The starting design was a 76-residue minibinder that lay across a sheet of its target, a DUF2129 domain-containing protein from Staphylococcaceae. It held on through its second helix, its third helix and the loop between them. Every structure and every gain, loss or tie described here was computed, not measured.

Target sequence: MLEKRIGIYIYFKQNKFIRQLKRYGHLIYVNKEKKYLLLYIYESDLPQTIEALNALKYVNDVLVSEYPNIKREYGTENFEPKDYRVI

Starting design: SLAKLNNPRVRKQLDILLEILPNIEAVLAAIAAAGGGKKKKEEEEDDDDDEGAPVIIEDPEEAKQIVLDMLRELLA

The two are predicted to dock like this:
């Protein structure tokens, strides 16, 4: 049962917080000099994980890997005829 | 293609991944030079002391594959 995973980058204030942050997912890479780390997490865990990380005072920023939720611009998913429903 | 680089989020992620990849390769080269032991590099169990290595990669072969996949998706 392989669920899709997505990368997130977490920027933190001090290296002592790495131990706490690595528990949020699969640790791929840590840069102690620039104070960020890369986790790989299941896509289904993304909303609650991002919300929890942004609440931590020692997290400066969280970036989500771009590829999995690329917004389509030409609306193949948006082809519902909204005008028909308003009538 | 390169039009995606107009998006600041894409450029930031690209810069990060291009920094990470050489560091992963350096760790892989060091492992090969040490005799290829896939030393069980379980995490250093405690401590994020600043005296440790500046980069931590628990599974460099897996990390390389993941980073390459992320690059491919970012640039697709």

The binder's second helix ran from the target's E66 across Y9 to Y29 and K34. Its loop made backbone hydrogen bonds with the target's V30 and K32, and its third helix covered I28, L38 and Y40. Each step made replacements in the baseline, the best binder so far.

The first step was E58D+E62P+E73F. E58 had rested on the target's L27, E62 had hydrogen-bonded to H26, and E73 had leaned on Y67. Predicted binding was sharply reduced, with no reliable pose. Proline cannot reproduce glutamate's side-chain hydrogen bond and can strain a helix, which may have contributed.

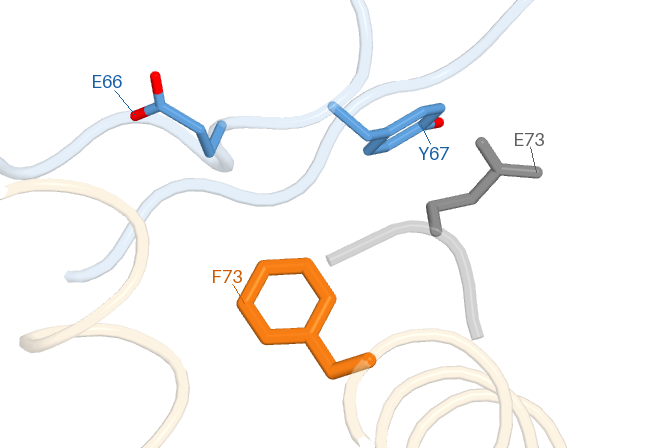
E73F overlaid on the earlier pose near E66 and Y67, with the old side chain gray, the new one orange and target residues blue. Each close-up shows one of several predicted models, with close polar atoms joined by dashes; some don't hold up in repeat predictions, and the text doesn't count them.

E62D+M70I+E73W revisited two of those sites and added M70, which had packed against the target's Y9, L38 and Y40. The modelled interface deteriorated badly, leaving no dependable placement. Branched isoleucine may lack methionine's reach into that hydrophobic patch, though its effect was not isolated.

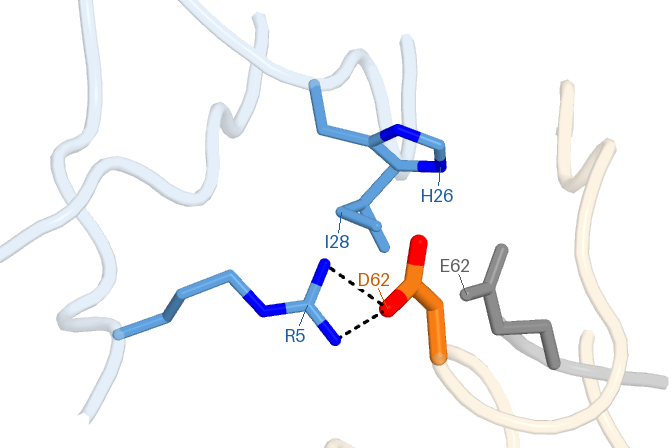
E62D near the target's R5, H26 and I28.

I20V+N23D changed two residues that lay against the target's Y29, with N23 also hydrogen-bonding to it. The variant came out far behind in the prediction, without a credible pose. Trimming one side chain and charging the other plausibly disturbed the fit around that ring.

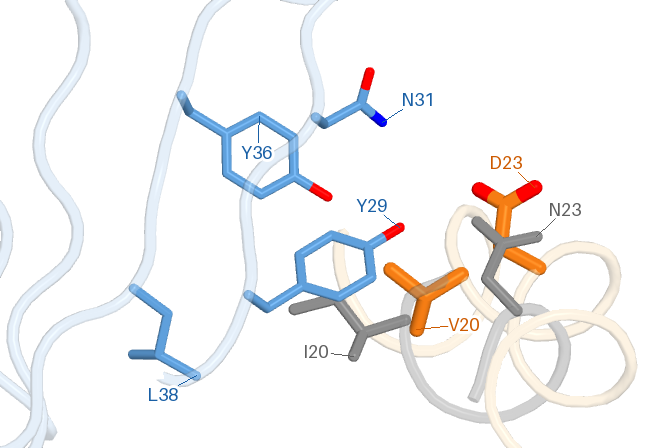
I20V and N23D overlaid on the earlier pose near the target's Y29, N31 and Y36.

Next came E19R+D49L+E73K. E19 had formed a salt bridge with the target's K34 and a hydrogen bond with Y36, while D49 had a backbone hydrogen bond to K32 and E73 touched Y67. This binder was predicted to bind much more weakly and could not be placed reliably. Arginine facing K34 would turn attraction into repulsion, one possible cause.

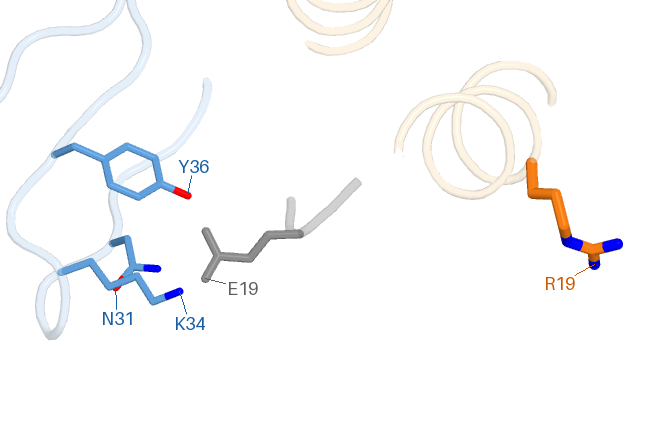
E19R overlaid on the earlier pose near the target's N31, K34 and Y36.

E19D+E58I shortened the partner of the target's K34 and made the residue on L27 hydrophobic. The pair was expected to reduce affinity greatly, and no convincing pose emerged. Charge alone may not suffice at position 19 if reach also matters, but E58I could equally have been responsible.

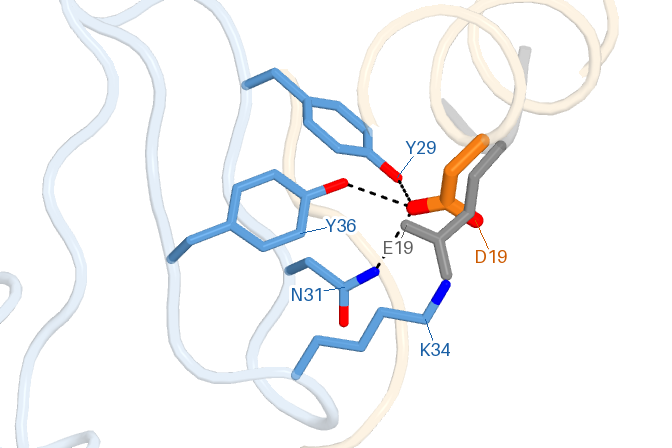
E19D near the target's K34 and Y36.

N23Q+E73R lengthened the amide on the target's Y29 and reversed the charge beside Y67. Predicted binding was improved, and this became the baseline. Q23 kept both the hydrogen bond and the packing with Y29, while R73 now lay against the target's E66, where a positive charge probably suited the acidic neighbor. The gain belonged to the pair, and came despite lost contacts from the binder's V10 to E66, K12 to Y11 and E19 to Y36.

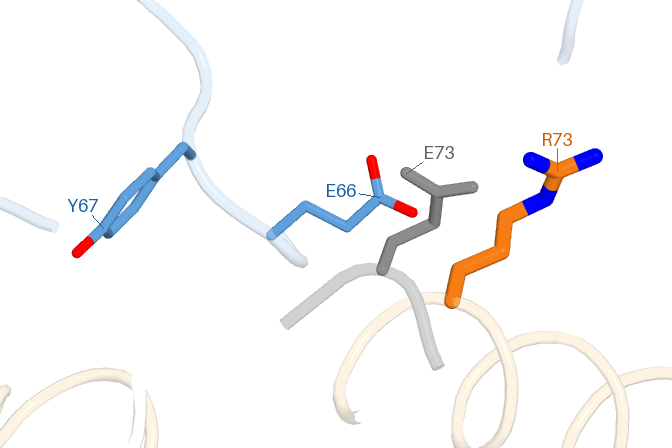
E73R near the target's E66 and Y67.

Q13E+I56Y followed. Q13 had packed on the target's Y9 and S65 and hydrogen-bonded to the backbone of V64 and E66. I56 had touched V30 and K32, pairing its backbone with V30. Predicted binding was essentially unchanged, so neither replacement was kept. E13 gained hydrogen bonds to Y9 and S65 but lost the one to V64, and Y56 traded K32 for L27. Elsewhere the binder's R9 reached Y67, while A53 and E58 lost their contacts. Gains and losses may have cancelled.

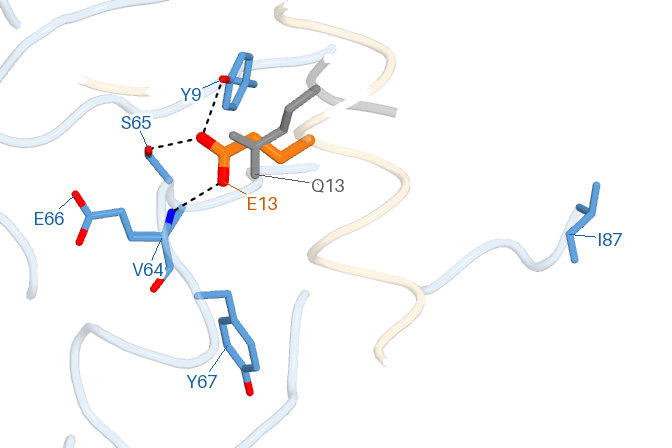
Q13E among the target's Y9, V64, S65 and E66.

Q13E+E58P+E62K combined that same glutamate with changes to the residues on the target's L27 and H26. The design came out ahead in the prediction, and all three replacements joined the baseline. E13 hydrogen-bonded to the target's Y9 and the E66 backbone, P58 still packed on L27, and K62 only grazed H26. Proline may have steadied the loop, although no replacement could be credited alone. The hydrogen bond to H26 appeared dispensable here.

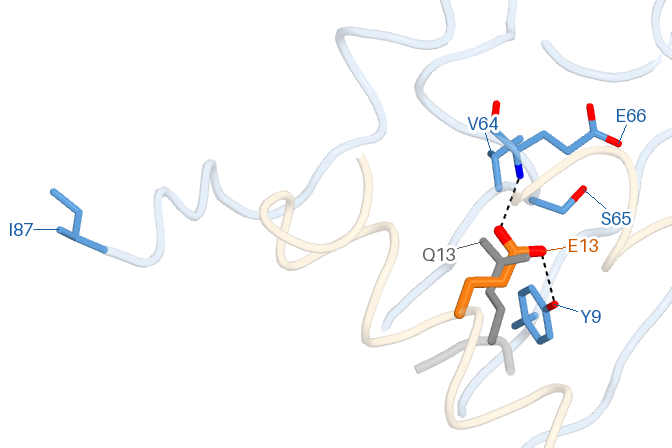
Q13E near the target's Y9, S65 and E66.

D15N+I56Y altered one residue with no lasting target contact and another that lay on V30 and K32. The modelled interface deteriorated severely, and the pose became uncertain. Y56 had been tolerated in an earlier background, so the contacts offered no clear explanation.

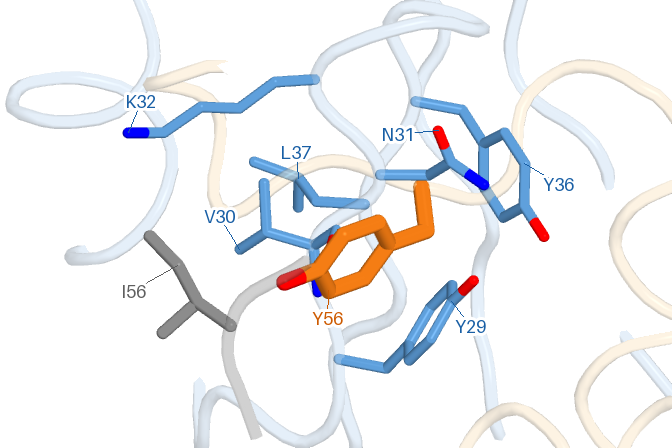
I56Y overlaid on the earlier pose near the target's V30 and K32.

In K12R+Q23N+P54S, the outgoing residues had packed on the target's L63, hydrogen-bonded to Y29 and paired with the K32 backbone, respectively. The variant was predicted to bind far more weakly, with no trustworthy pose. Restoring asparagine may have undone part of an earlier gain, though the starting design had docked with it.

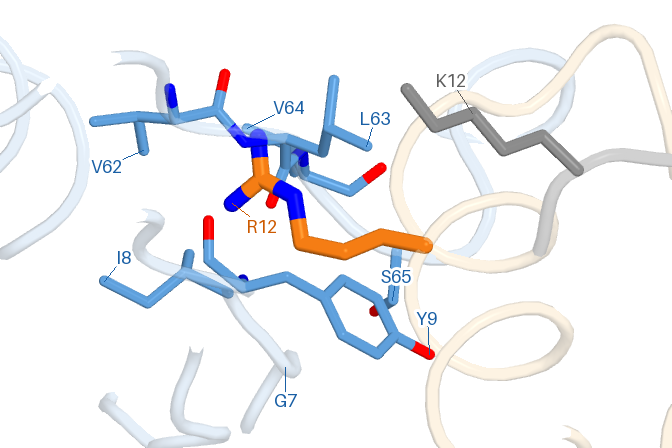
K12R overlaid on the earlier pose near the target's Y9, L63 and V64.

E51D+I56M changed a loop residue that only brushed the target's K32, along with the isoleucine on V30 and K32. It came out about level in the prediction, and the baseline stayed. D51 formed a salt bridge with K32, while M56 kept both V30 contacts but no longer touched K32. An exposed salt bridge on a flexible loop may be worth little.

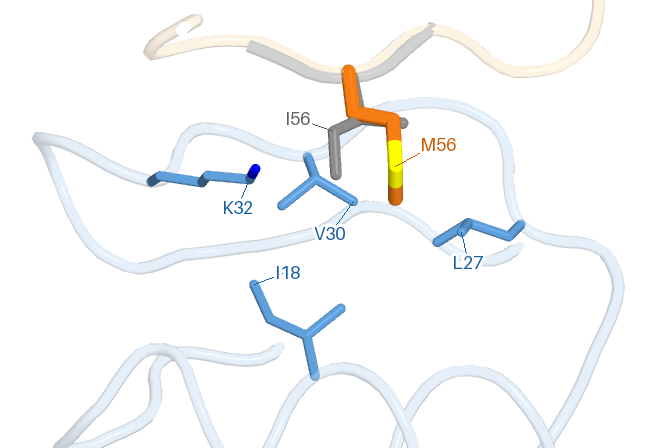
I56M near the target's L27, V30 and K32.

R9M+I56M paired that methionine with a replacement for R9, which now rested on the target's Y67. Predicted binding was heavily reduced, and no pose was reliable. Since M56 had just been tolerated, suspicion fell on losing the arginine, whose charge may suit the region around the target's E66 and Y67.

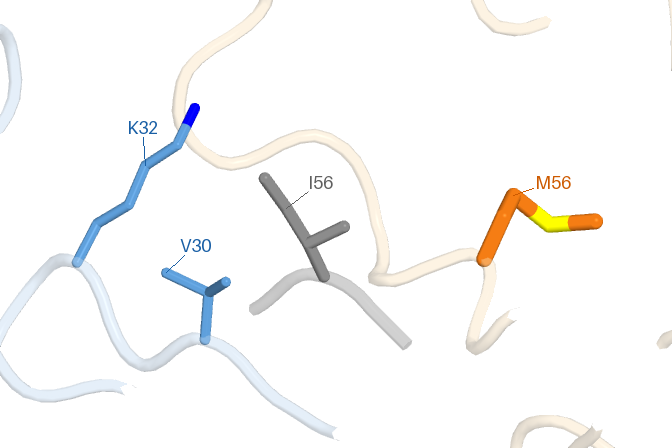
I56M overlaid on the earlier pose near the target's V30 and K32.

E13Y+P58I replaced the hydrogen-bond partner of the target's Y9 and E66, plus the proline on L27. The combination was expected to reduce affinity markedly and gave no settled pose. A tyrosine ring might crowd the polar site, while isoleucine would give up proline's rigidity.

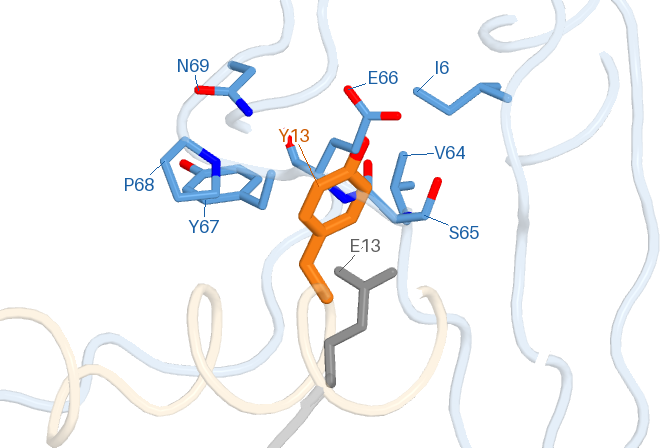
E13Y overlaid on the earlier pose near the target's S65, E66 and Y67.

I16Y+P54Y put aromatic rings where I16 had nestled against the target's Y9 and Y36 and where P54 had paired with the K32 backbone. It finished far behind in the prediction, lacking a dependable pose. The space beside those target tyrosines may have been too tight for another ring.

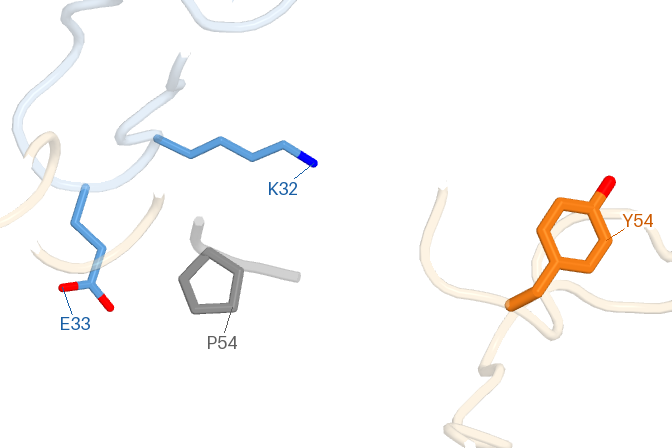
P54Y overlaid on the earlier pose near the target's K32 and E33.

Q23N+I56Y+L68M changed the contacts with the target's Y29, V30 and K32, along with a leucine that had no steady target contact. The modelled interface deteriorated greatly, with no credible placement. Both variants restoring N23 had now fared poorly, hinting that this baseline preferred glutamine's reach, although neither isolated it.

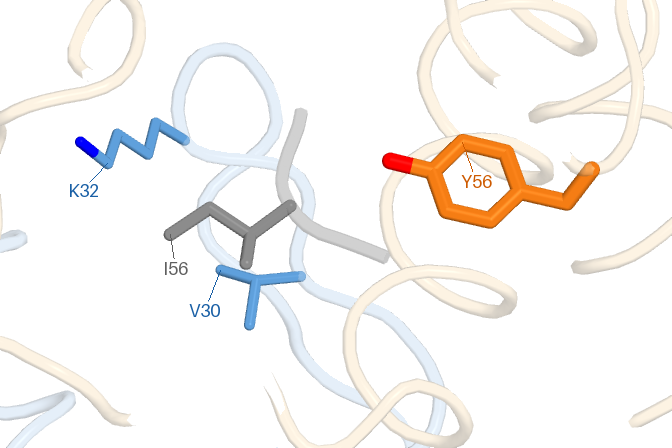
I56Y overlaid on the earlier pose near the target's V30 and K32.

E13R+I20M reversed the charge beside the target's Y9, S65 and E66 and replaced the isoleucine on Y29. The binder was predicted to bind much more weakly, and its position was unresolved. Arginine's side chain cannot accept hydrogen bonds as glutamate and glutamine do, which may have mattered.

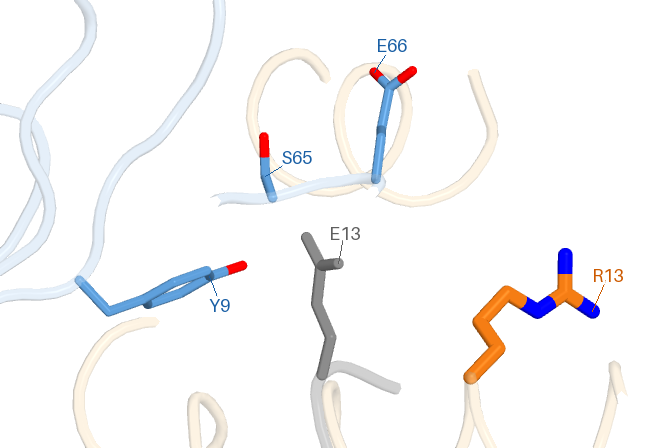
E13R overlaid on the earlier pose near the target's Y9, S65 and E66.

N7H+E13W involved a residue that just skimmed the target's P68 and, again, the glutamate bonded to Y9 and E66. Predicted binding was drastically reduced, without a convincing pose. As with tyrosine and arginine, a large side chain at position 13 probably fitted poorly, though each had a companion replacement.

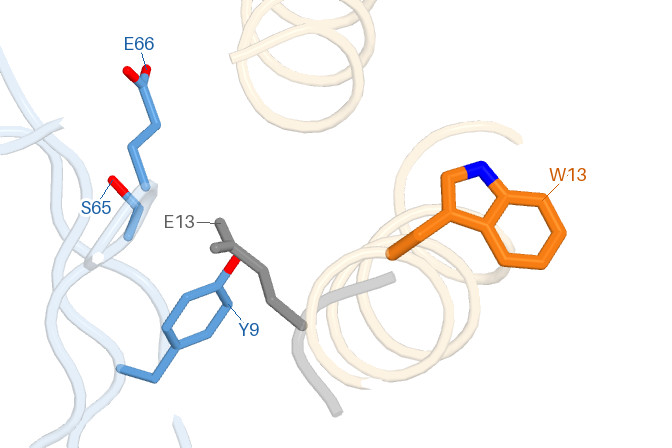
E13W overlaid on the earlier pose near the target's Y9, S65 and E66.

P54S+I56Y+E61L changed the two residues paired with the backbone of the target's K32 and V30, plus one with no steady contact. Predicted binding was about the same, and the baseline was retained. Both backbone pairings survived, Y56 packed on L27 and V30, and L61 stayed clear of the target. Reliance on main-chain bonds probably explained the loop's tolerance, and suggested that S54 and Y56 had not caused the earlier losses alone.

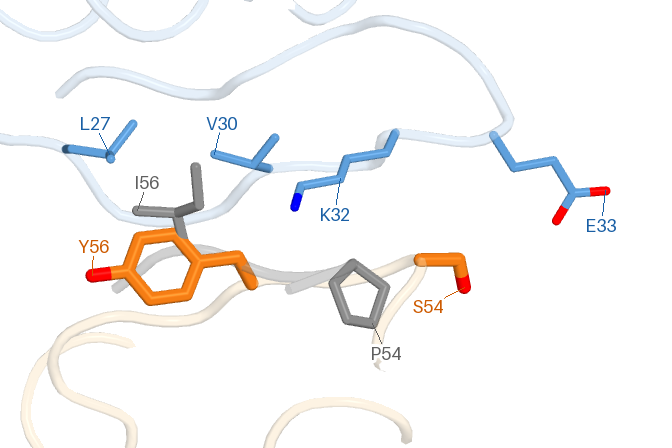
I56Y and P54S near the target's L27, V30, K32 and E33.

R9Q+L74S replaced the arginine on the target's Y67 and a leucine in faint contact with N69. The variant came out far behind in the prediction and had no reliable pose. A second loss on removing R9 pointed to its importance, though serine could also have weakened the binder's own core.

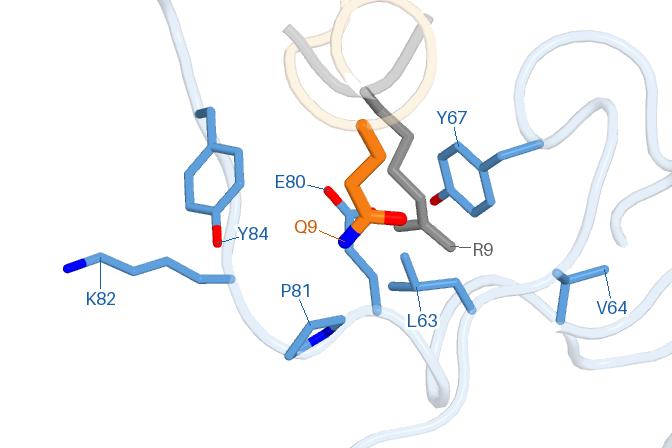
R9Q overlaid on the earlier pose near the target's L63, V64 and Y67.

The best design overall carried Q13E+N23Q+E58P+E62K+E73R. It was predicted to bind far more tightly than the starting design, with a confidently modelled interface. Its R73 formed a salt bridge with the target's E66 and a backbone hydrogen bond to N69, despite lying near the like-charged K4.

Final design: SLAKLNNPRVRKELDILLEILPQIEAVLAAIAAAGGGKKKKEEEEDDDDDEGAPVIIPDPEKAKQIVLDMLRRLLA

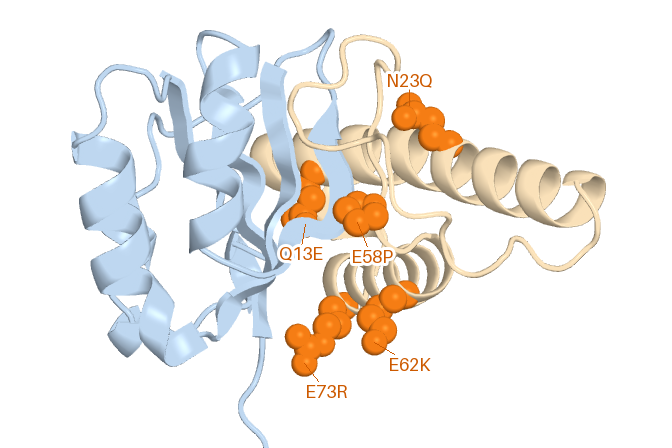
The whole final complex, with the target pale blue, the binder pale orange and side chains that differ from the start as orange spheres.

Against this target, the predictions favor a hydrophobic center: binder I16 on the target's Y9 and Y36, I20, V55 and I57 around Y29, and I66 and M70 over I28, L38 and Y40. Around it, they favor glutamate or glutamine at binder position 13 for the target's Y9 and E66 backbone, glutamate at 19 for K34, glutamine at 23 for Y29, and arginines at 9 and 73 beside Y67 and E66. The binder's loop should keep its backbone pairing with the target's V30 and K32, with proline at 58 on L27 and some freedom at 54 and 56. The predictions argue against large side chains at 13 or 16, shortening or reversing the acid at 19, and removing R9, although each of these was seen only alongside other replacements.